The target is a DUF2795 domain-containing protein from an Alphaproteobacteria bacterium.

Target sequence: MPQHNVSDTKPYQPVQITPYLKGADFPASKDELLECAEENNAPDDVICAIRSLRPSRFKTLTDITKSQTQNYH

Starting nanobody, numbered sequentially along the chain: QVQLVESGGGLVQPGGSLRLSCAASGFRVRHLNTAWFRQAPGKEREGVSWLARGSDDTTYVDSVKDRFTISRHNANNTVYLQMNMLKPEDTAIYYCAATYSDDLSRAAEGYKYWGQGTQVTVSS

Predicted starting complex, target first:
Amino acid sequence: MPQHNVSDTKPYQPVQITPYLKGADFPASKDELLECAEENNAPDDVICAIRSLRPSRFKTLTDITKSQTQNYH
Amino acid sequence: QVQLVESGGGLVQPGGSLRLSCAASGFRVRHLNTAWFRQAPGKEREGVSWLARGSDDTTYVDSVKDRFTISRHNANNTVYLQMNMLKPEDTAIYYCAATYSDDLSRAAEGYKYWGQGTQVTVSS
């Protein structure tokens, strides 16, 4: 991941997924995360963000945050 | 837990109409790609109609085009299949199916969630 950001003066903040994953058991598949988010009444943009994650399985919540950052390359 | 429950099947004369319902619980249907499949005795399950999430684009197998209409009712969390001009070859068990995946597969293997099916019989 590059550290210098000469061309990026306004960082983009991804939608927050983890508040909607209360009760999730890890490791989890993407489908399991989507089901958990639905049970937590996640808004449409959170559902879309989970769907857009590249991995199909996640070991920890940190893997989700890493995947969101990679999606904005 | 995701559940899909089909209803509305029955016995109908050729040329008649039926409306199948697929009631969903455990998710909001607007978040999934949904489809209807059918299986006649001794035949493999085949896709009938597909409804894309978001865009609401619809697709139909050629044999039912202009006779069947798939639709989604978000307020009732239900997907419908309106079947008009029914023919004996439409006789089958009809299944509602859904998936979060956006690969837009038309094959049964692309769908994770399935209902139990509802029988449609078209006979004179």
């Amino acid at each position: 991941m590059p550290q210098h950001n000469v061309s990026d003066t306004k960082p983009y903040q991804p939608v927050q997924i983890t508040p909607y994953l209360k009760g999730a058991d890890f490791p989890a598949s993407k489908d399991e995360l989507l089901e958990c988010a639905e049970e937590n009444n996640a808004p449409d943009d959170v559902i879309c963000a989970i769907r857009s994650l590249r991995p199909s399985r996640f070991k920890t919540l940190t893997d989700i945050t890493k995947s969101q950052t990679q999606n904005y390359h | 837990q995701v559940q899909l429950v089909e209803s509305g099947g029955g016995l109908v004369q050729p040329g008649g109409s039926l409306r199948l319902s697929c009631a969903a619980s455990g998710f909001r249907v607007r978040h999934l790609n949904t489809a209807w499949f059918r299986q006649a005795p001794g035949k493999e399950r085949e896709g009938v109609s597909w409804l894309a999430r978001g865009s609401d684009d619809t697709t139909y197998v050629d044999s039912v085009k202009d006779r069947f209409t798939i639709s989604r009712h978000n307020a009732n969390n239900t997907v419908y299949l309106q079947m008009n001009m029914l023919k004996p070859e439409d006789t089958a068990i009809y299944y509602c199916a859904a998936t979060y995946s956006d690969d837009l597969s038309r094959a049964a293997e692309g769908y994770k969630y399935w209902g139990q099916g509802t029988q449609v019989t078209v006979s004179s």

Every structure and change in binding described here is a prediction, not a measurement.

The first step, Arg30Phe in the binder's CDR1, comes out behind the starting design in the prediction. Arg30 forms a salt bridge with target Asp44, whereas the phenylalanine variant cannot be placed with confidence. A neutral ring has no way to replace that charge pairing, which probably explains the loss.

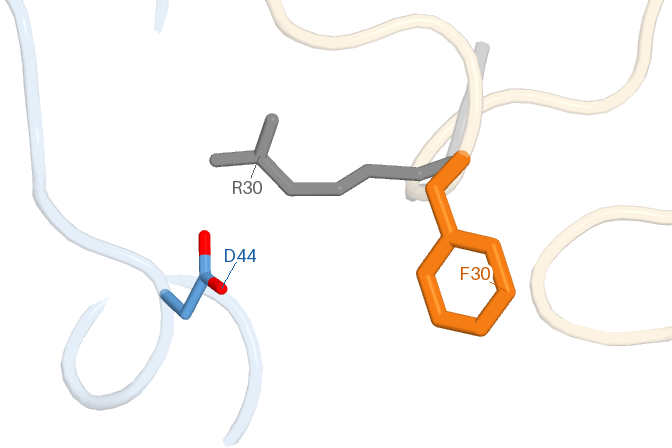
Arg30Phe beside target Asp44, with the old side chain in gray, the new one in orange and the target in blue. The close-ups each come from a single predicted structure, whose polar contacts are dashed; some don't hold up in repeat predictions, and the text doesn't count them.

Tyr100Leu, in CDR3, comes out about level with the start and is not kept. Tyr100 rests against target Leu34 and makes a backbone hydrogen bond to target Arg51. Leucine might supply similar hydrophobic bulk, but its modelled position is too uncertain to confirm that.

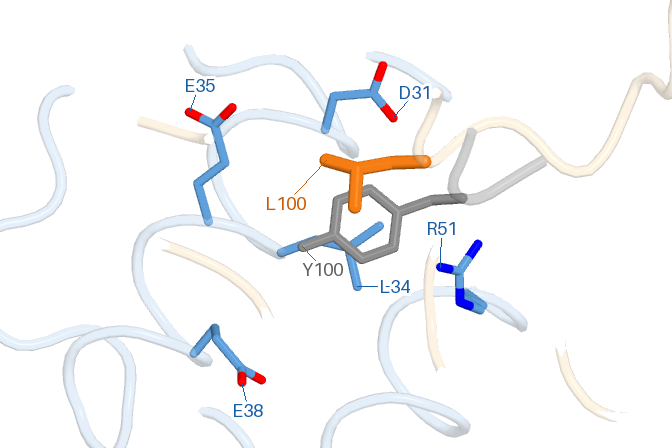
Tyr100Leu with target Asp31, Leu34, Glu35, Glu38 and Arg51.

With Tyr100Ala, the design falls behind the start in the prediction. No reliable binding arrangement emerges, but a lone methyl group is presumably too small to cover target Leu34 as tyrosine does.

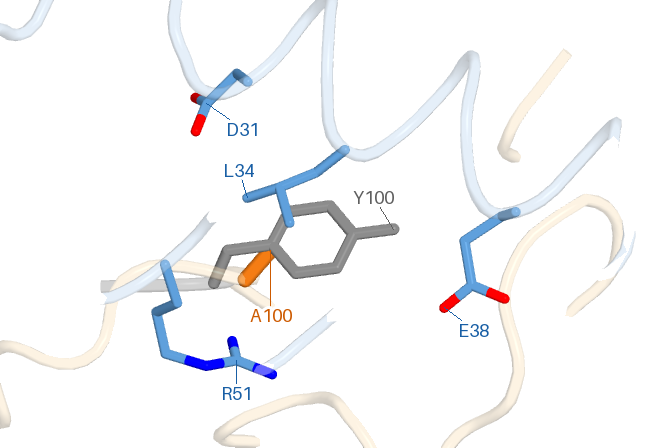
Tyr100Ala, overlaid on the earlier design's pose, near target Leu34 and Arg51.

Back in CDR1, Phe27Arg also lands behind the start. Phe27 lies against target Glu38, and the arginine's placement is uncertain. A positive charge beside a glutamate looks attractive on paper, but the ring's packing seems to be worth more here.

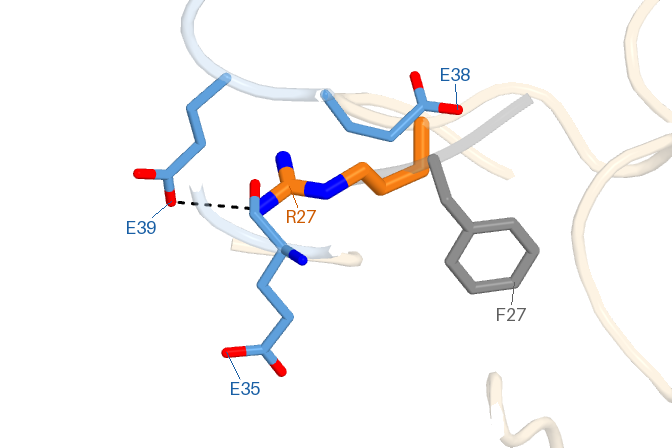
Phe27Arg beside target Glu35, Glu38 and Glu39.

Tyr100Trp comes out ahead in the prediction and becomes the running best. Where tyrosine packs only against target Leu34, tryptophan spreads across Asp31, Leu34, Glu35 and Glu38 on the target helix. The backbone hydrogen bond to target Arg51 is absent from this model. Elsewhere, binder Arg28 gains a backbone hydrogen bond to target Glu38, while binder His31 stops packing against that residue. The gain plausibly comes from the broad indole ring, which can cover both the leucine and the carbon stems of the acidic side chains.

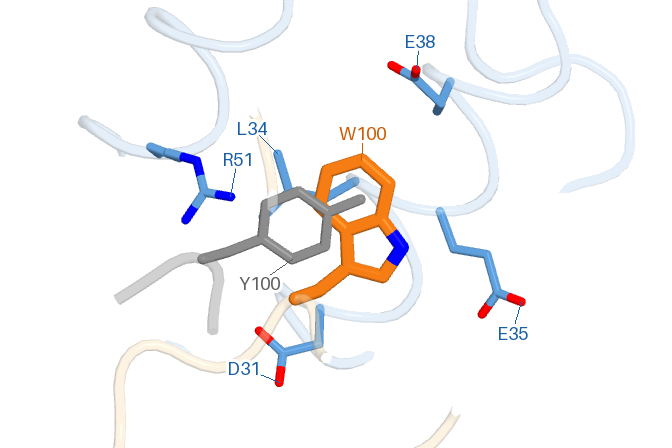
Tyr100Trp among target Asp31, Leu34, Glu35, Glu38 and Arg51.

Made on the Trp100 design, His31Trp in CDR1 comes out far behind. His31 hydrogen bonds to target Glu38 and Asp44, sits against target Ile47 and makes a backbone hydrogen bond to target Arg51. The variant gives no dependable structure, but tryptophan is probably too bulky to reproduce this compact polar network.

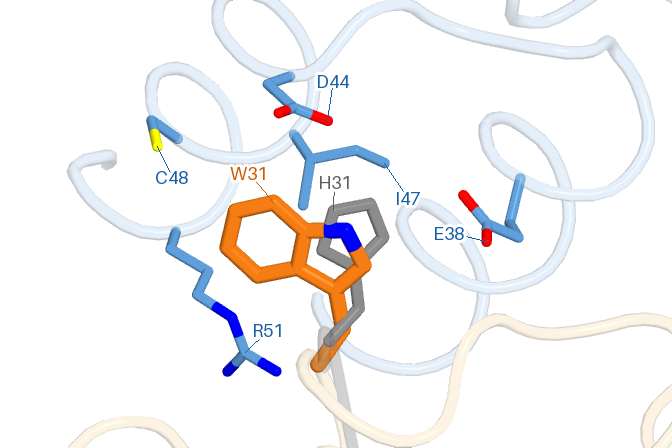
His31Trp with target Glu38, Asp44, Ile47, Cys48 and Arg51.

The prediction puts Phe27Asn behind the running best. The ring that leans on target Glu38 gives way to a small polar amide, whose contacts remain unclear. Loss of packing surface is a reasonable explanation.

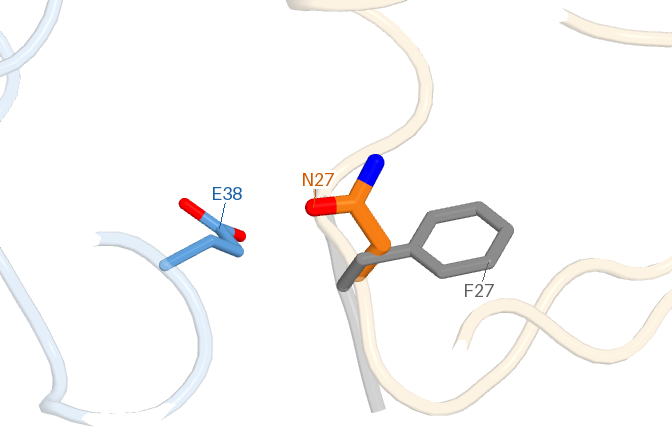
Phe27Asn next to target Glu38.

His31Asp ends up far behind the running best. Histidine's hydrogen bond partners, target Glu38 and Asp44, are both acidic, so an aspartate on the binder would be expected to repel them. This is chemical inference, since the variant has no trustworthy pose.

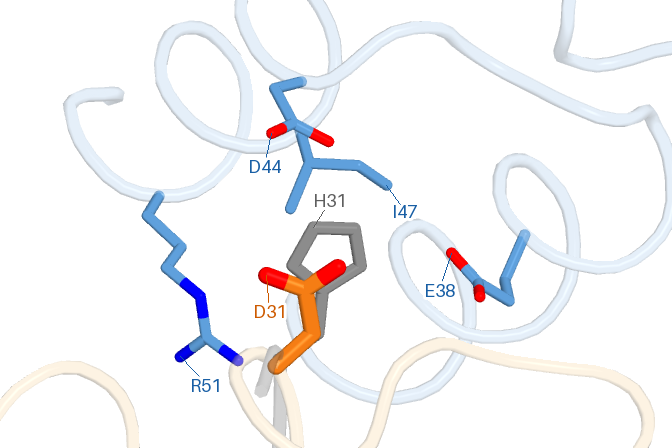
His31Asp, overlaid on the earlier design's pose, with target Glu38, Asp44, Ile47 and Arg51.

Arg28Asn, also in CDR1, comes out behind in the prediction. In the running best, Arg28 forms salt bridges with target Glu38 and Asp44 and hydrogen bonds to the backbone of target Ala42, in addition to its backbone bond to Glu38. Asparagine is not placed reliably, and likely lacks the reach and charge to do the same job.

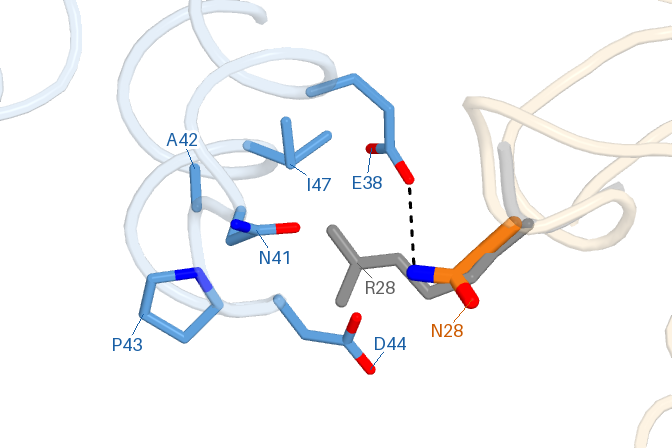
Arg28Asn near target Glu38, Asn41, Ala42 and Asp44.

In CDR3, Lys112Asn drops far behind the running best. Lys112, which pairs with target Asp31 in the starting model, forms a salt bridge with target Glu35 in the Trp100 design. The variant's geometry is unresolved, but the result suggests that a long, positive side chain matters at this acidic patch.

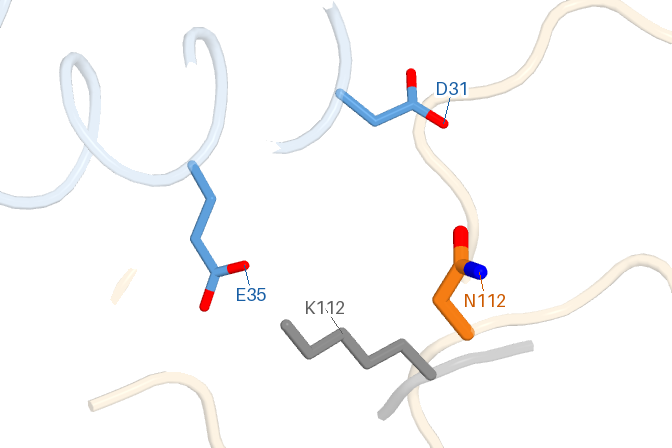
Lys112Asn with target Asp31 and Glu35.

Next door, Tyr113Phe comes out far behind in the prediction. Tyr113 hydrogen bonds to target Glu35, and the mutation removes only its hydroxyl. That points to the hydrogen bond as the important feature, although the model cannot say where the remaining ring settles.

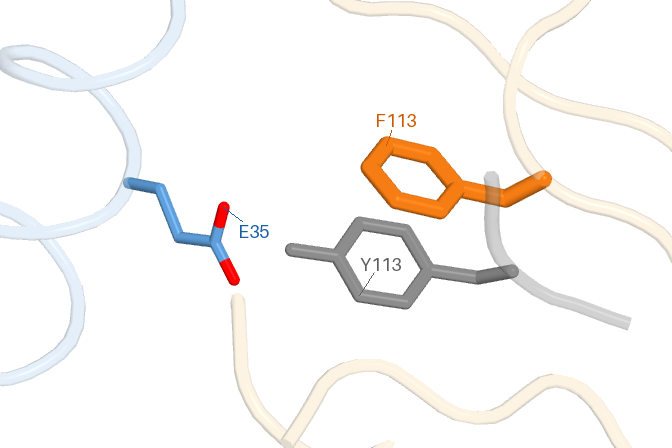
Tyr113Phe beside target Glu35.

Arg53Tyr, in CDR2, comes out far ahead in the prediction and joins Trp100 in the running best. Binder Arg53 packs against target Arg51, bringing like charges close together. Tyrosine keeps the packing without the positive charge, so relief of repulsion is the likely benefit, and aromatic rings are also good partners for arginine. Even a mostly acidic site can have a spot where a basic binder residue is a liability.

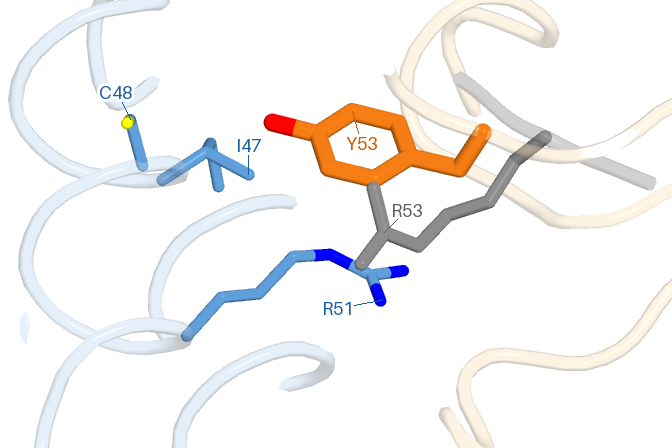
Arg53Tyr with target Ile47, Cys48 and Arg51.

On the design carrying Tyr53 and Trp100, Tyr113His comes out behind. Tyrosine's hydrogen bond to target Glu35 dwindles to a glancing contact. Histidine can donate a hydrogen bond, but it is shorter and apparently does not reach well enough from here.

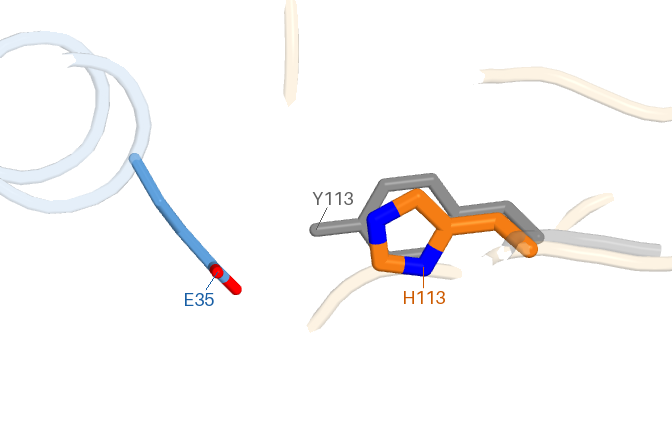
Tyr113His next to target Glu35.

Arg28His leaves the design behind the running best. Histidine keeps the backbone hydrogen bond to target Glu38 and replaces the salt bridge to it with an ordinary hydrogen bond. It loses arginine's packing against target Glu38 and Asn41, along with the bond to the backbone of target Ala42. As with asparagine, both length and charge seem to be missed.

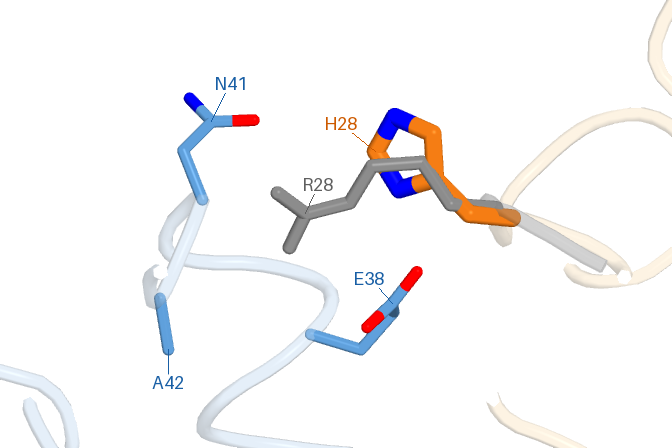
Arg28His with target Glu38, Asn41 and Ala42.

The prediction places Trp100Gln far behind. In the running best, Trp100 covers target Asp31, Leu34, Glu35 and Glu38, and the backbone hydrogen bond to target Arg51 is present again. The glutamine variant finds no convincing fit, perhaps because a flexible polar chain is a poor substitute for a wide, flat ring.

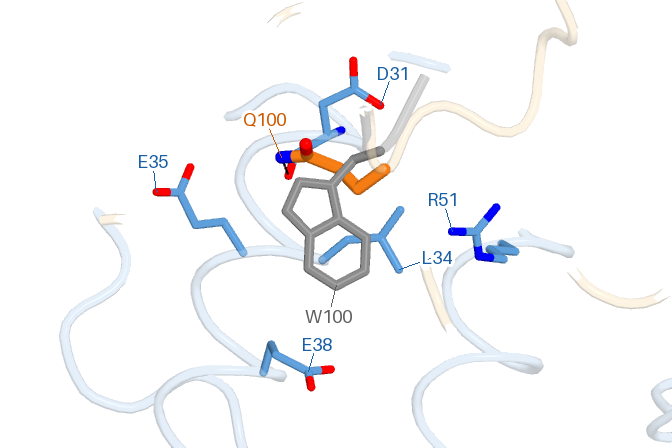
Trp100Gln among target Asp31, Leu34, Glu35, Glu38 and Arg51.

Phe27Ile comes out behind the running best. Both side chains pack against target Glu38, so the contacts alone do not explain the difference. A flat aromatic face may simply fit better than a branched aliphatic one.

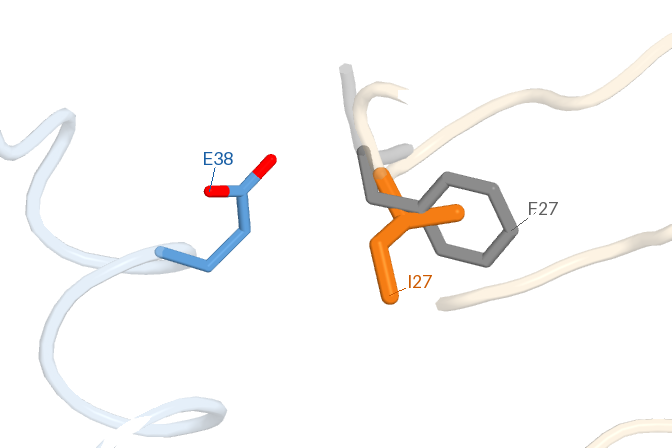
Phe27Ile beside target Glu38.

With Trp100Thr, the design falls far behind in the prediction. Threonine's position is uncertain, but it is too short to span the target helix from Asp31 to Glu38 as tryptophan does. The series suggests that position 100 rewards hydrophobic area: leucine roughly matches tyrosine, tryptophan does better, and small or polar residues lose ground.

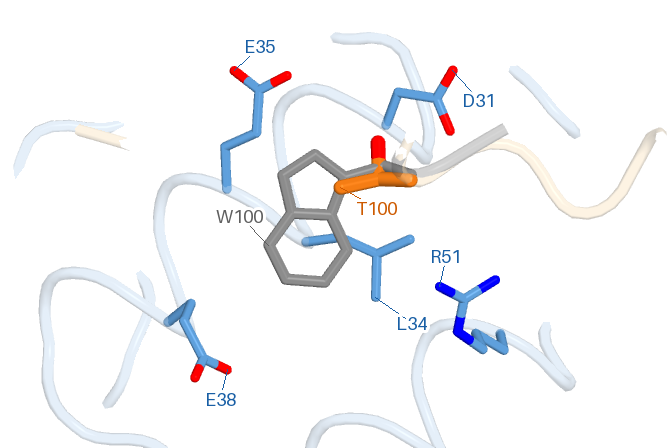
Trp100Thr with target Asp31, Leu34, Glu35, Glu38 and Arg51.

His31Lys lands far behind the running best. Lysine might seem a natural partner for target Glu38 and Asp44, yet no well-defined arrangement replaces histidine's hydrogen bonds to them or its packing against target Glu38 and Ile47. With bulky, acidic and basic replacements all far behind, histidine's particular shape and bonding geometry appear to count for more than charge.

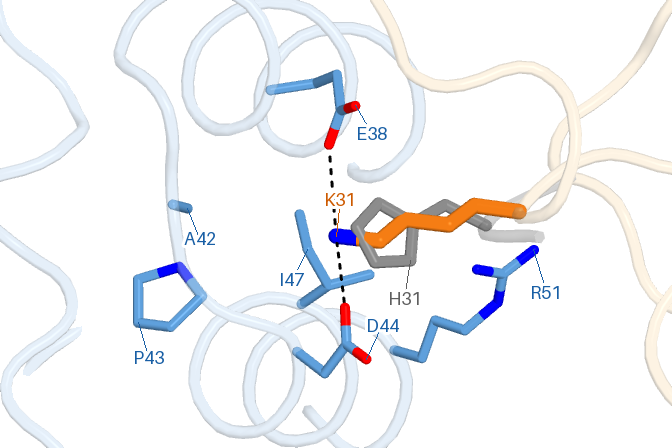
His31Lys near target Glu38, Asp44, Ile47 and Arg51.

Phe27Trp comes out ahead in the prediction and is kept. Tryptophan retains phenylalanine's packing against target Glu38, extends it to target Glu35 and hydrogen bonds to target Glu39. Binder Gln1, in the framework, also regains a backbone hydrogen bond to Glu39 seen in the starting model. Unlike arginine, asparagine or isoleucine, the indole offers an aromatic face together with an NH donor, which probably suits this stretch of glutamates.

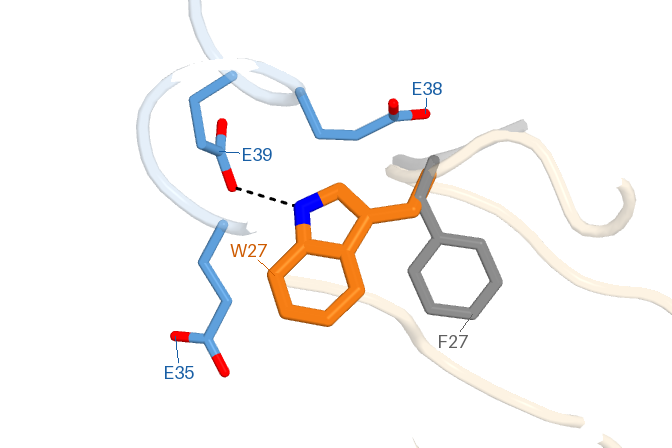
Phe27Trp beside target Glu35, Glu38 and Glu39.

The best design overall is Phe27Trp + Arg53Tyr + Tyr100Trp. It comes out far ahead of the start in the prediction, with moderate confidence in the modelled interface.

Final sequence: QVQLVESGGGLVQPGGSLRLSCAASGWRVRHLNTAWFRQAPGKEREGVSWLAYGSDDTTYVDSVKDRFTISRHNANNTVYLQMNMLKPEDTAIYYCAATWSDDLSRAAEGYKYWGQGTQVTVSS

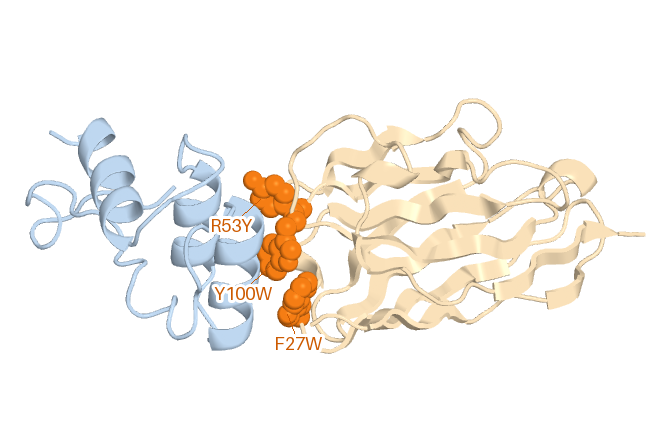
The final complex, with the target in pale blue, the binder in pale orange and the side chains that differ from the start as orange spheres.

Against this target, the predictions favor broad aromatic side chains lying on the helix that carries Asp31, Leu34, Glu35, Glu38 and Glu39. Tryptophan is the best residue tried at both binder positions 27 and 100. Opposite target Arg51, they favor a neutral tyrosine at binder position 53. Binder Asp102 also forms a salt bridge with that arginine, though no step tests its contribution.

Around those rings, the predictions favor keeping the binder's specific polar contacts. That means long, positive side chains at Arg28, Arg30 and Lys112, paired with target Glu38, Asp44 and Glu35 respectively. It also means the compact His31 bridging target Glu38 and Asp44, and the Tyr113 hydroxyl reaching target Glu35.

For predicted binding, the things to avoid are giving up ring surface at binder positions 27 and 100, replacing His31, shortening or neutralizing the side chains that reach the target's carboxylates, and placing like charges together, especially a positive residue beside target Arg51.